Substitutions in a nanobody against a bacterial amino acid-binding protein

The target is the periplasmic component of an ABC-type amino acid transport system from Pseudomonadota: MNAKSLVTAALLIAGSSLAAQAADTINVATNIANVPFEFQDGSGTLMGFEVDIMRLVGEKLGKPVEFQEMPFQSLFAAVQSTRSDVAIGSITITPTRMEQVAFTQPMFDADQCLTVGAKSGIEGVEGMEGKTLAVITGTTGEIWASESEGKLKFASISRYDGNQDPMMDIATGRIDGFVHDCPIDAYYIKDKPQFKIVATIPTNEQFGLMLPKNSPILEGVNKAITELKESGEMAKLHEKWFGMAPAEDSSTVKVLPMPGL

The starting binder is a 120-residue nanobody: QVQLQESGGGLVQPGGSLRLSCTASESILSFYILGWYRQISGKERELVARINDIRGSIDYSDSVKGRFTITRDNTKNTVYLQMNSLKRGDTAVYYCNAVDDGPLSGQNIWGQGTQVTVSS

Predicted starting complex, target first:
């Protein structure tokens, strides 16, 4: 190396190389037990729908992605403090959250689904007349069930706490149907032919990637989401993790505006 | 695991007021549904008040509407229940409840409860 190359290498080593590498990494806060969005397999490998999205976002931005695992509730502090650049966790876009953090455009519609026994003969929500419906107390599914009870005339509503397994009670015939998050239940039943989803109940819940309020990468990350939708890669990821193509008019396919401008 | 801790219960005369607090061990921005339930002795737990961020709405049971107000303070990670014009029928254990969109989506989290007794 000549003397000019040694001077350039020394200056780059002393400051700019280390700072550039650290500034380029996208630090992603994630939980680890949210199948099929982000979870660890039996060997501890992080995988899931949103993990794949973030890896592809990193590729499109030309930046390394590093995941930092934490409980769901810690994601908000990590983003608000700017310690993390992005958070994933099937995070619902809400007006209250948008006061404190930013979101990309929606990329997933998170409806409630009615699951029944495959041999029950139950079709749609109207098929639950005179039947026993399970819900989890306090959820959007329980709210819907309570509001629909007079019109749809369920025999009863069984209100479960989150540590119980209503799917097992469908299998034994103790209850007739379960209203719960579509993406979780679709993943649960995809290899279990004894169960069938017979209705989708819209809730207007939409997921987005969560970033700091004034994130310098918000526009770039949002543009990467647009590119994934337009190329069909987002729809392929949806089919990979949920076993079916997304609806053509869904948030997974349609390019949408970022919420709150 | 997130913990919810209620406080502010106690003995109050009919027509009096109390303010219940529920403090979370993590950010309450993590919850899109926050609520207060109560259990009157010998009865099942019932909804009192609920903030629903999905709808941008607040729900009250008919028995408390106009008398109770639910609010939140995100900087203190606290949900409040202001209880005015208390009646003997409001005597119950009051529970805080929170629902998030994290692992096991649709799972609820309960506090341990705080006793409210309305008696002269």
């Amino acid at each position: 190396m000549n003397a000019k190359s040694l001077v350039t290498a020394a200056l780059l080593i002393a400051g700019s190389s280390l700072a550039a590498q650290a500034a380029d990494t996208i630090n992603v806060a994630t939980n680890i037990a949210n199948v099929p969005f982000e979870f660890q397999d039996g060997s501890g490998t992080l995988m899931g729908f949103e993990v794949d999205i973030m890896r592809l976002v990193g590729e499109k931005l030309g930046k390394p992605v590093e995941f930092q695992e934490m409980p769901f509730q810690s994601l908000f502090a990590a983003v608000q403090s700017t310690r993390s650049d992005v958070a994933i966790g099937s995070i619902t876009i809400t007006p209250t959250r948008m006061e404190q953090v930013a979101f990309t455009q929606p990329m997933f519609d998170a409806d409630q689904c009615l699951t029944v026994g495959a041999k029950s003969g139950i079709e749609g929500v109207e098929g639950m007349e005179g039947k026993t419906l399970a819900v989890i107390t306090g959820t959007t599914g329980e709210i819907w069930a309570s509001e629909s009870e007079g019109k749809l005339k369920f025999a009863s509503i069984s209100r479960y706490d989150g540590n119980q397994d209503p799917m097992m009670d469908i299998a034994t015939g103790r209850i007739d149907g379960f209203v719960h998050d579509c993406p979780i239940d679709a993943y649960y039943i995809k290899d279990k032919p004894q169960f069938k989803i017979v209705a989708t109940i819209p809730t207007n819940e939409q997921f987005g990637l969560m970033l700091p309020k004034n994130s310098p990468i918000l526009e770039g990350v949002n543009k990467a989401i647009t590119e994934l939708k337009e190329s069909g890669e987002m729809a392929k990821l949806h089919e990979k993790w949920f076993g079916m193509a997304p609806a053509e008019d869904s948030s997974t396919v349609k390019v949408l505006p970022m919420p709150g401008l | 695991q997130v913990q919810l801790q209620e406080s502010g219960g106690g003995l109050v005369q009919p027509g009096g007021s109390l303010r219940l607090s529920c403090t979370a061990s993590e950010s309450i921005l993590s919850f899109y549904i926050l609520g207060w339930y109560r259990q009157i002795s010998g009865k099942e737990r019932e909804l009192v008040a609920r903030i629903n961020d999905i709808r941008g709405s607040i729900d009250y049971s008919d028995s408390v509407k106009g008398r109770f107000t639910i609010t939140r303070d995100n900087t203190k990670n606290t949900v409040y229940l202001q209880m005015n014009s208390l009646k003997r029928g409001d005597t119950a254990v009051y529970y805080c409840n929170a629902v998030d969109d994290g692992p096991l989506s649709g799972q609820n989290i309960w506090g341990q409860g705080t006793q409210v007794t309305v008696s002269s």

Residues are numbered sequentially along each chain, without an antibody numbering scheme. The nanobody's CDR1 lies against target helices bearing Phe72, Gln73, Phe76 and Arg97. CDR2 meets the target's Thr94, Thr96, Ile143 and Glu147, while CDR3 reaches its loops around Ala33, Thr92 and Thr137.

All structures and binding effects here are computed, not measured, and may be mistaken. Each step is compared with the baseline, the best design so far.

Step 1 combines F31L in CDR1 with V99F in CDR3, and predicted affinity decreases sharply. In the baseline, binder Phe31 only grazes target Gln73 and Arg97, while Val99 packs against target Gly138 and Thr139. The variant has no reliable pose. A phenyl ring may be too bulky at 99, but the substitutions are not tested separately.

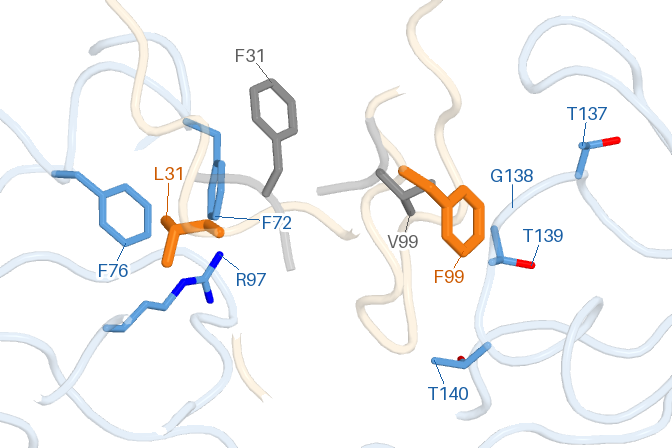
F31L and V99F overlaid on the baseline pose near target Arg97, Gly138 and Thr139, with old side chains gray, new ones orange and target residues blue. Dashes in these pictures mark polar contacts in a single prediction; the text counts only contacts that most of the models share.

Step 2, D101Y with G102P in CDR3, is predicted to weaken binding greatly. Binder Asp101 packs against target Phe72, hydrogen-bonds to Ser90 and Thr92, and forms a salt bridge with Arg97. Tyrosine keeps no stable contact. The new proline rests on target Phe72, which glycine only brushed, and binder Tyr32 trades packing on target Thr92 for a hydrogen bond to Thr140. These gains probably cannot replace the aspartate's polar network.

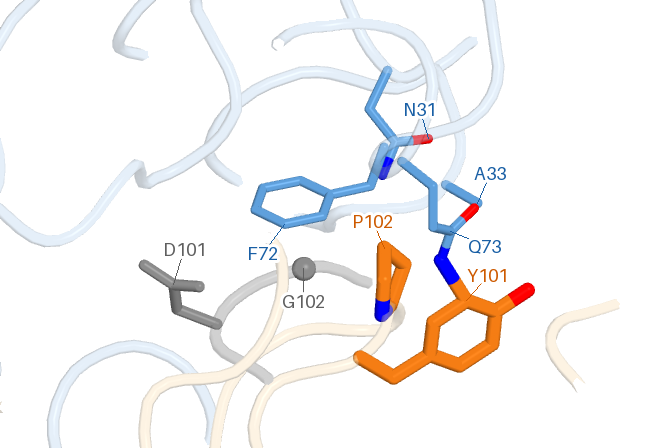
D101Y and G102P near target Phe72 and Gln73, with the old binder overlaid on the new pose.

Step 3 makes P103D, L104I and I109F in CDR3, and predicted affinity increases. Binder Pro103 packed on target Ala33, whereas aspartate only skims that loop. Leu104 had no persistent contact, but isoleucine packs against target Asn34 and Ile184. Binder position 109 grazes target Gln73 both before and after. The new packing is a plausible source of the gain, though it is not isolated. All three substitutions enter the baseline.

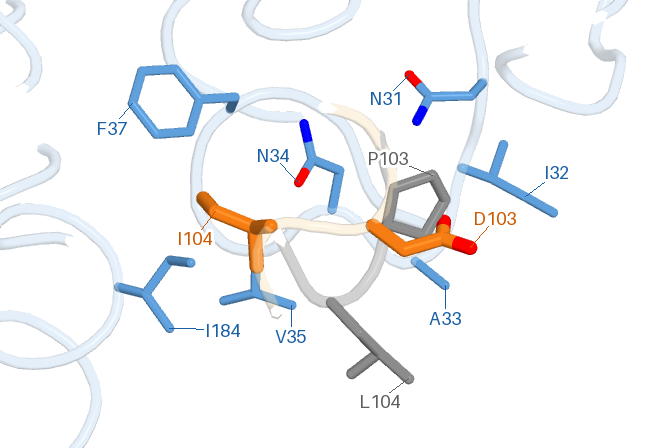
P103D and L104I beside target Ala33, Asn34 and Ile184.

Step 4 brings F31S, N52D and D100R, one in each CDR, with a steep decrease in predicted affinity. Binder Phe31 packs on target Gln73 in this baseline, and Asn52 lightly touches Ile143. Binder Asp100 packs on target Phe72 and hydrogen-bonds to Gln73. The variant cannot be placed with confidence. Losing an aromatic ring, adding a charge or reversing one could each contribute.

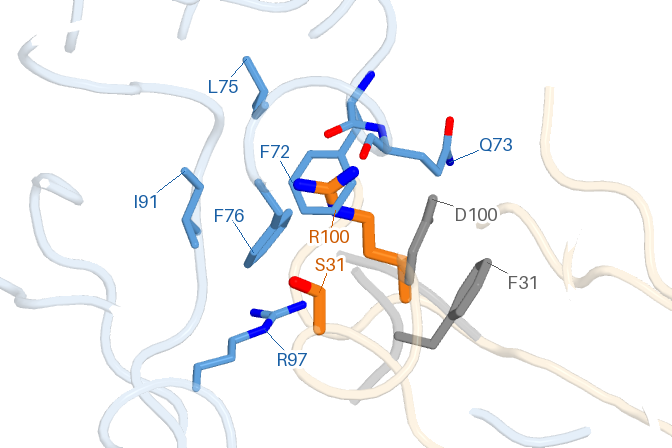
D100R and F31S overlaid on the baseline pose near target Phe72, Gln73 and Phe76.

In step 5, D53E in CDR2 and I104V in CDR3 are predicted to weaken binding markedly. Binder Asp53 packs against and hydrogen-bonds to target Thr94 and Thr96, but the longer glutamate holds only Thr96. The smaller valine loses isoleucine's packing on target Asn34 and Ile184. Elsewhere, binder Glu26 and Ser27 gain hydrogen bonds to target Ser74 and Gln80, while binder Tyr32, Ile33 and Tyr37 lose packing. Small changes in size seem enough to shift the wider interface.

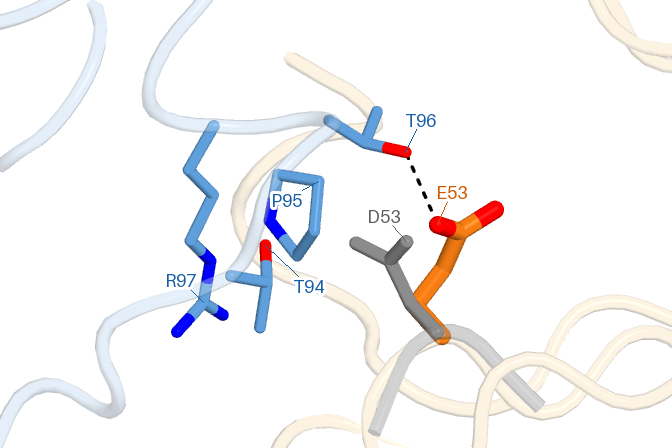
D53E beside target Thr94 and Thr96.

Predicted affinity increases in step 6, with Y32K in CDR1 and G106R in CDR3. Binder Tyr32 packed on target Thr92 and hydrogen-bonded to Glu205. Lysine instead forms a salt bridge with that glutamate. Binder Gly106 brushed target Ile136 and Thr139, while arginine finds no lasting partner, and binder Asp101 loses its backbone hydrogen bond to target Ser90. The charge pairing is the likeliest explanation, although neither substitution is tested alone. Both are carried forward.

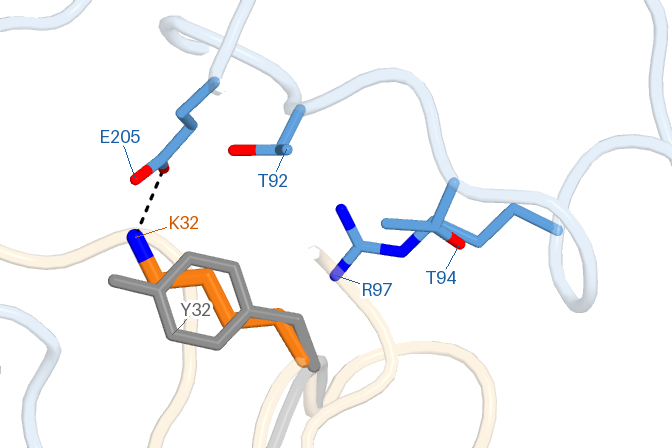
Y32K beside target Thr92 and Glu205.

Step 7 makes L29R alone in CDR1, and predicted affinity decreases drastically. Binder Leu29 packs among target Phe76, Thr96, Arg97 and Gln100, with its backbone hydrogen-bonded to Arg97. No dependable pose emerges with arginine. A positive charge probably suits this partly hydrophobic patch poorly, especially beside the target's own arginine.

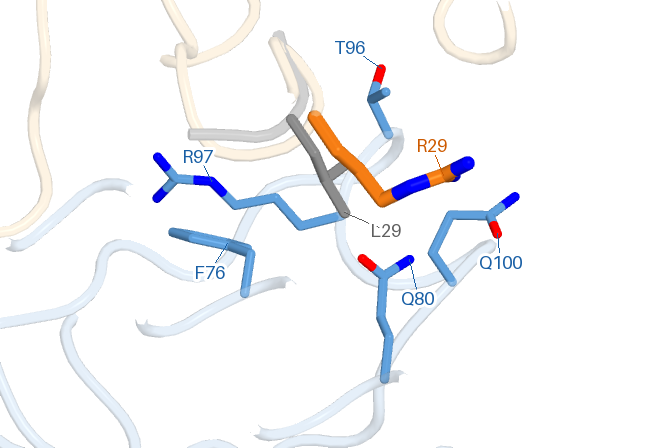
L29R overlaid on the baseline pose near target Phe76, Thr96, Arg97 and Gln100.

Step 8, D100E in CDR3, is predicted to weaken binding severely. Binder Asp100 sits against target Phe72 and hydrogen-bonds to Gln73, while the glutamate variant has no trustworthy pose. The charge is unchanged, so the extra methylene may put the carboxylate somewhere it is poorly accommodated.

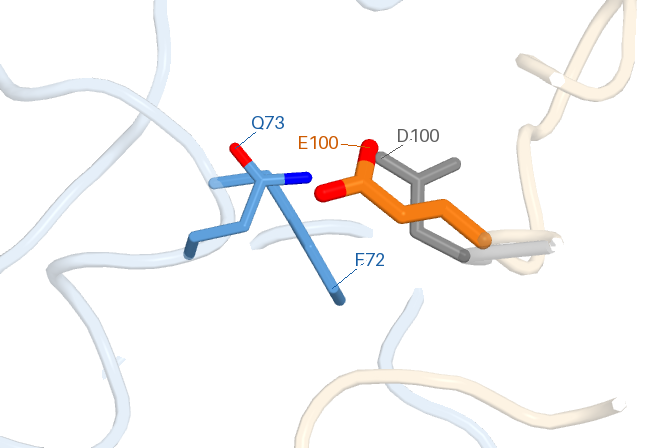
D100E overlaid on the baseline pose beside target Phe72 and Gln73.

With D101L in step 9, predicted affinity decreases a great deal, and the model cannot settle on a pose. Leucine resembles aspartate in shape, but its side chain can neither hydrogen-bond to target Thr92 nor pair with Arg97. Together with the tyrosine variant, this suggests that binder position 101 depends on its carboxylate.

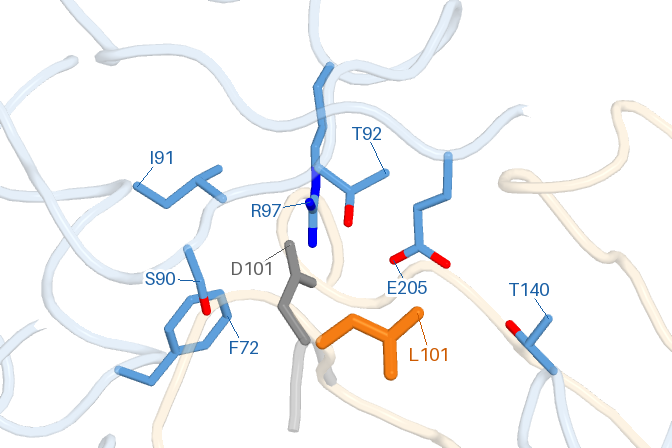
D101L overlaid on the baseline pose near target Phe72, Thr92 and Arg97.

Step 10 joins S30T in CDR1 to R50L and R55Q in CDR2, and is predicted to weaken binding substantially. Binder Ser30 nestles against target Phe72, Gln73 and Phe76, its backbone hydrogen-bonded to Arg97. Binder Arg50 pairs with target Glu142 and packs on Ile143, while Arg55 pairs with Glu147. The variant's placement is uncertain. Neutral replacements cannot form those salt bridges, and threonine may crowd the serine's space, so the cause is unresolved.

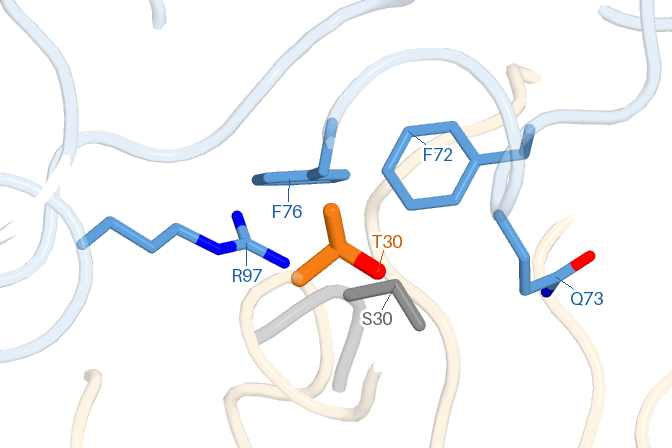
S30T overlaid on the baseline pose near target Phe72, Gln73, Phe76 and Arg97.

Step 11 pairs E26V in CDR1 with D53Y in CDR2, giving a large decrease in predicted affinity. Binder Glu26 rests on target Gln73, and Asp53 hydrogen-bonds to target Thr94 and Thr96. No credible pose is found for the variant. As with glutamate, a larger side chain at 53 may fit the threonines badly, though neither replacement is tried alone.

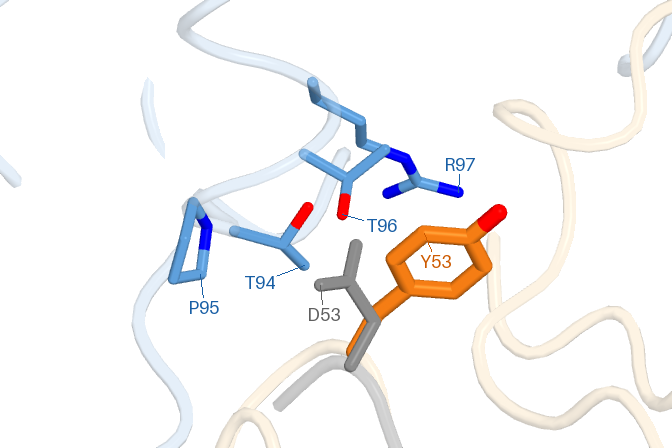
D53Y overlaid on the baseline pose beside target Thr94 and Thr96.

In step 12, S30V, I54H and D103F, spread across the CDRs, are predicted to weaken binding considerably. Binder Ser30 lies against target Phe72, Gln73 and Phe76, Ile54 packs on target Glu205, and Asp103 only skims target Ala33, Asn34 and Ile184. The new complex is too uncertain to interpret. Valine branches near the backbone as threonine does, so crowding at 30 is again possible, but unproven.

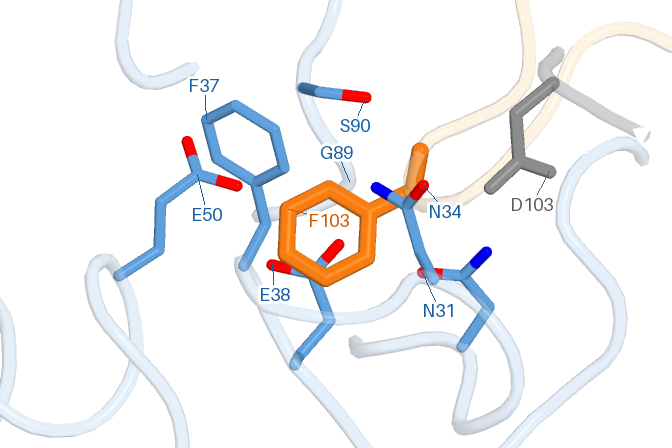
D103F overlaid on the baseline pose near target Asn31, Asn34 and Phe37.

Step 13 makes D100M in CDR3, and predicted affinity increases. Methionine keeps the binder's packing on target Phe72 and gives up aspartate's hydrogen bond to Gln73. A flexible, nonpolar side chain probably suits the aromatic ring and costs less to remove from water. Glutamate is similar in length, so its poor result, like that of the arginine-containing variant, may reflect charge placed beside this ring. Met100 joins the baseline.

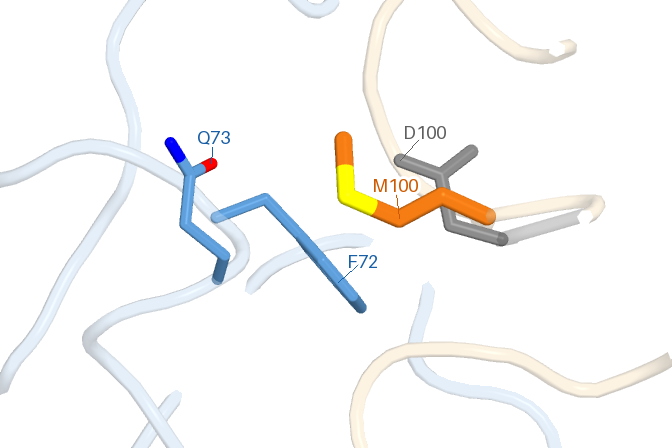
D100M beside target Phe72 and Gln73.

Step 14 combines E26H in CDR1 with D103M and S105Y in CDR3, and predicted affinity decreases steeply. Binder Glu26 packs on target Gln73. Binder Asp103 lightly touches target Asn31, Ala33 and Asn34, as Ser105 does Gly162 and Asn163. The variant yields no reliable pose, and these modest contacts do not explain so large a loss.

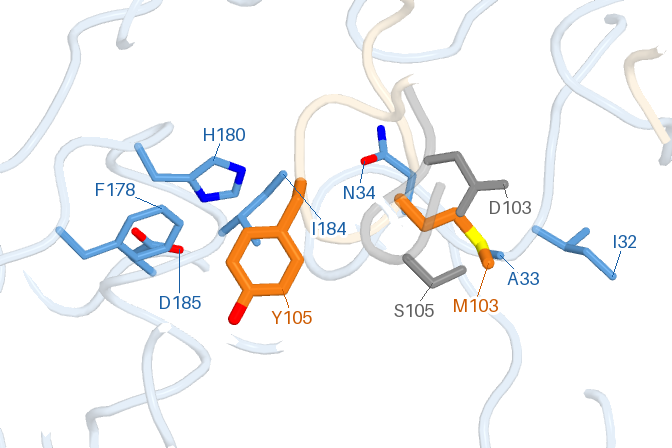
D103M and S105Y overlaid on the baseline pose near target Asn34, His180 and Ile184.

The best design is the baseline from step 13, carrying Y32K, D100M, P103D, L104I, G106R and I109F. Its interface is modelled with confidence, and its predicted affinity is far above that of the starting nanobody.

Its sequence is: QVQLQESGGGLVQPGGSLRLSCTASESILSFKILGWYRQISGKERELVARINDIRGSIDYSDSVKGRFTITRDNTKNTVYLQMNSLKRGDTAVYYCNAVMDGDISRQNFWGQGTQVTVSS

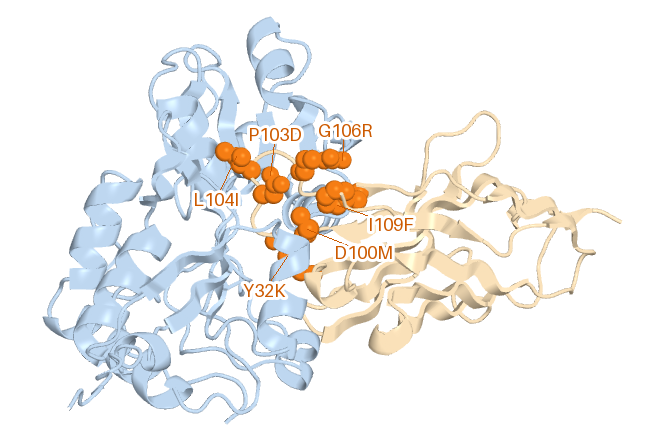
The final complex, with the target pale blue, the binder pale orange and side chains that differ from the start as orange spheres.

Against this target, the predictions favor nonpolar packing beside well-placed polar groups. The clearest evidence comes from single substitutions: binder Leu29 against target Phe76, Met100 against Phe72, and Asp101 engaging Thr92 and Arg97. They argue against arginine at binder position 29, glutamate at 100 and a hydrophobic replacement at 101.

Combined substitutions give more tentative guidance. The predictions favor positive charges at binder positions 32, 50 and 55, facing target Glu205, Glu142 and Glu147. They also favor a small serine at 30, a short aspartate at 53 for target Thr94 and Thr96, valine at 99 against target Gly138 and Thr139, and isoleucine at 104 against target Ile184. Added bulk at binder positions 30, 53 and 99 appears only in designs with much lower predicted affinity and is best avoided.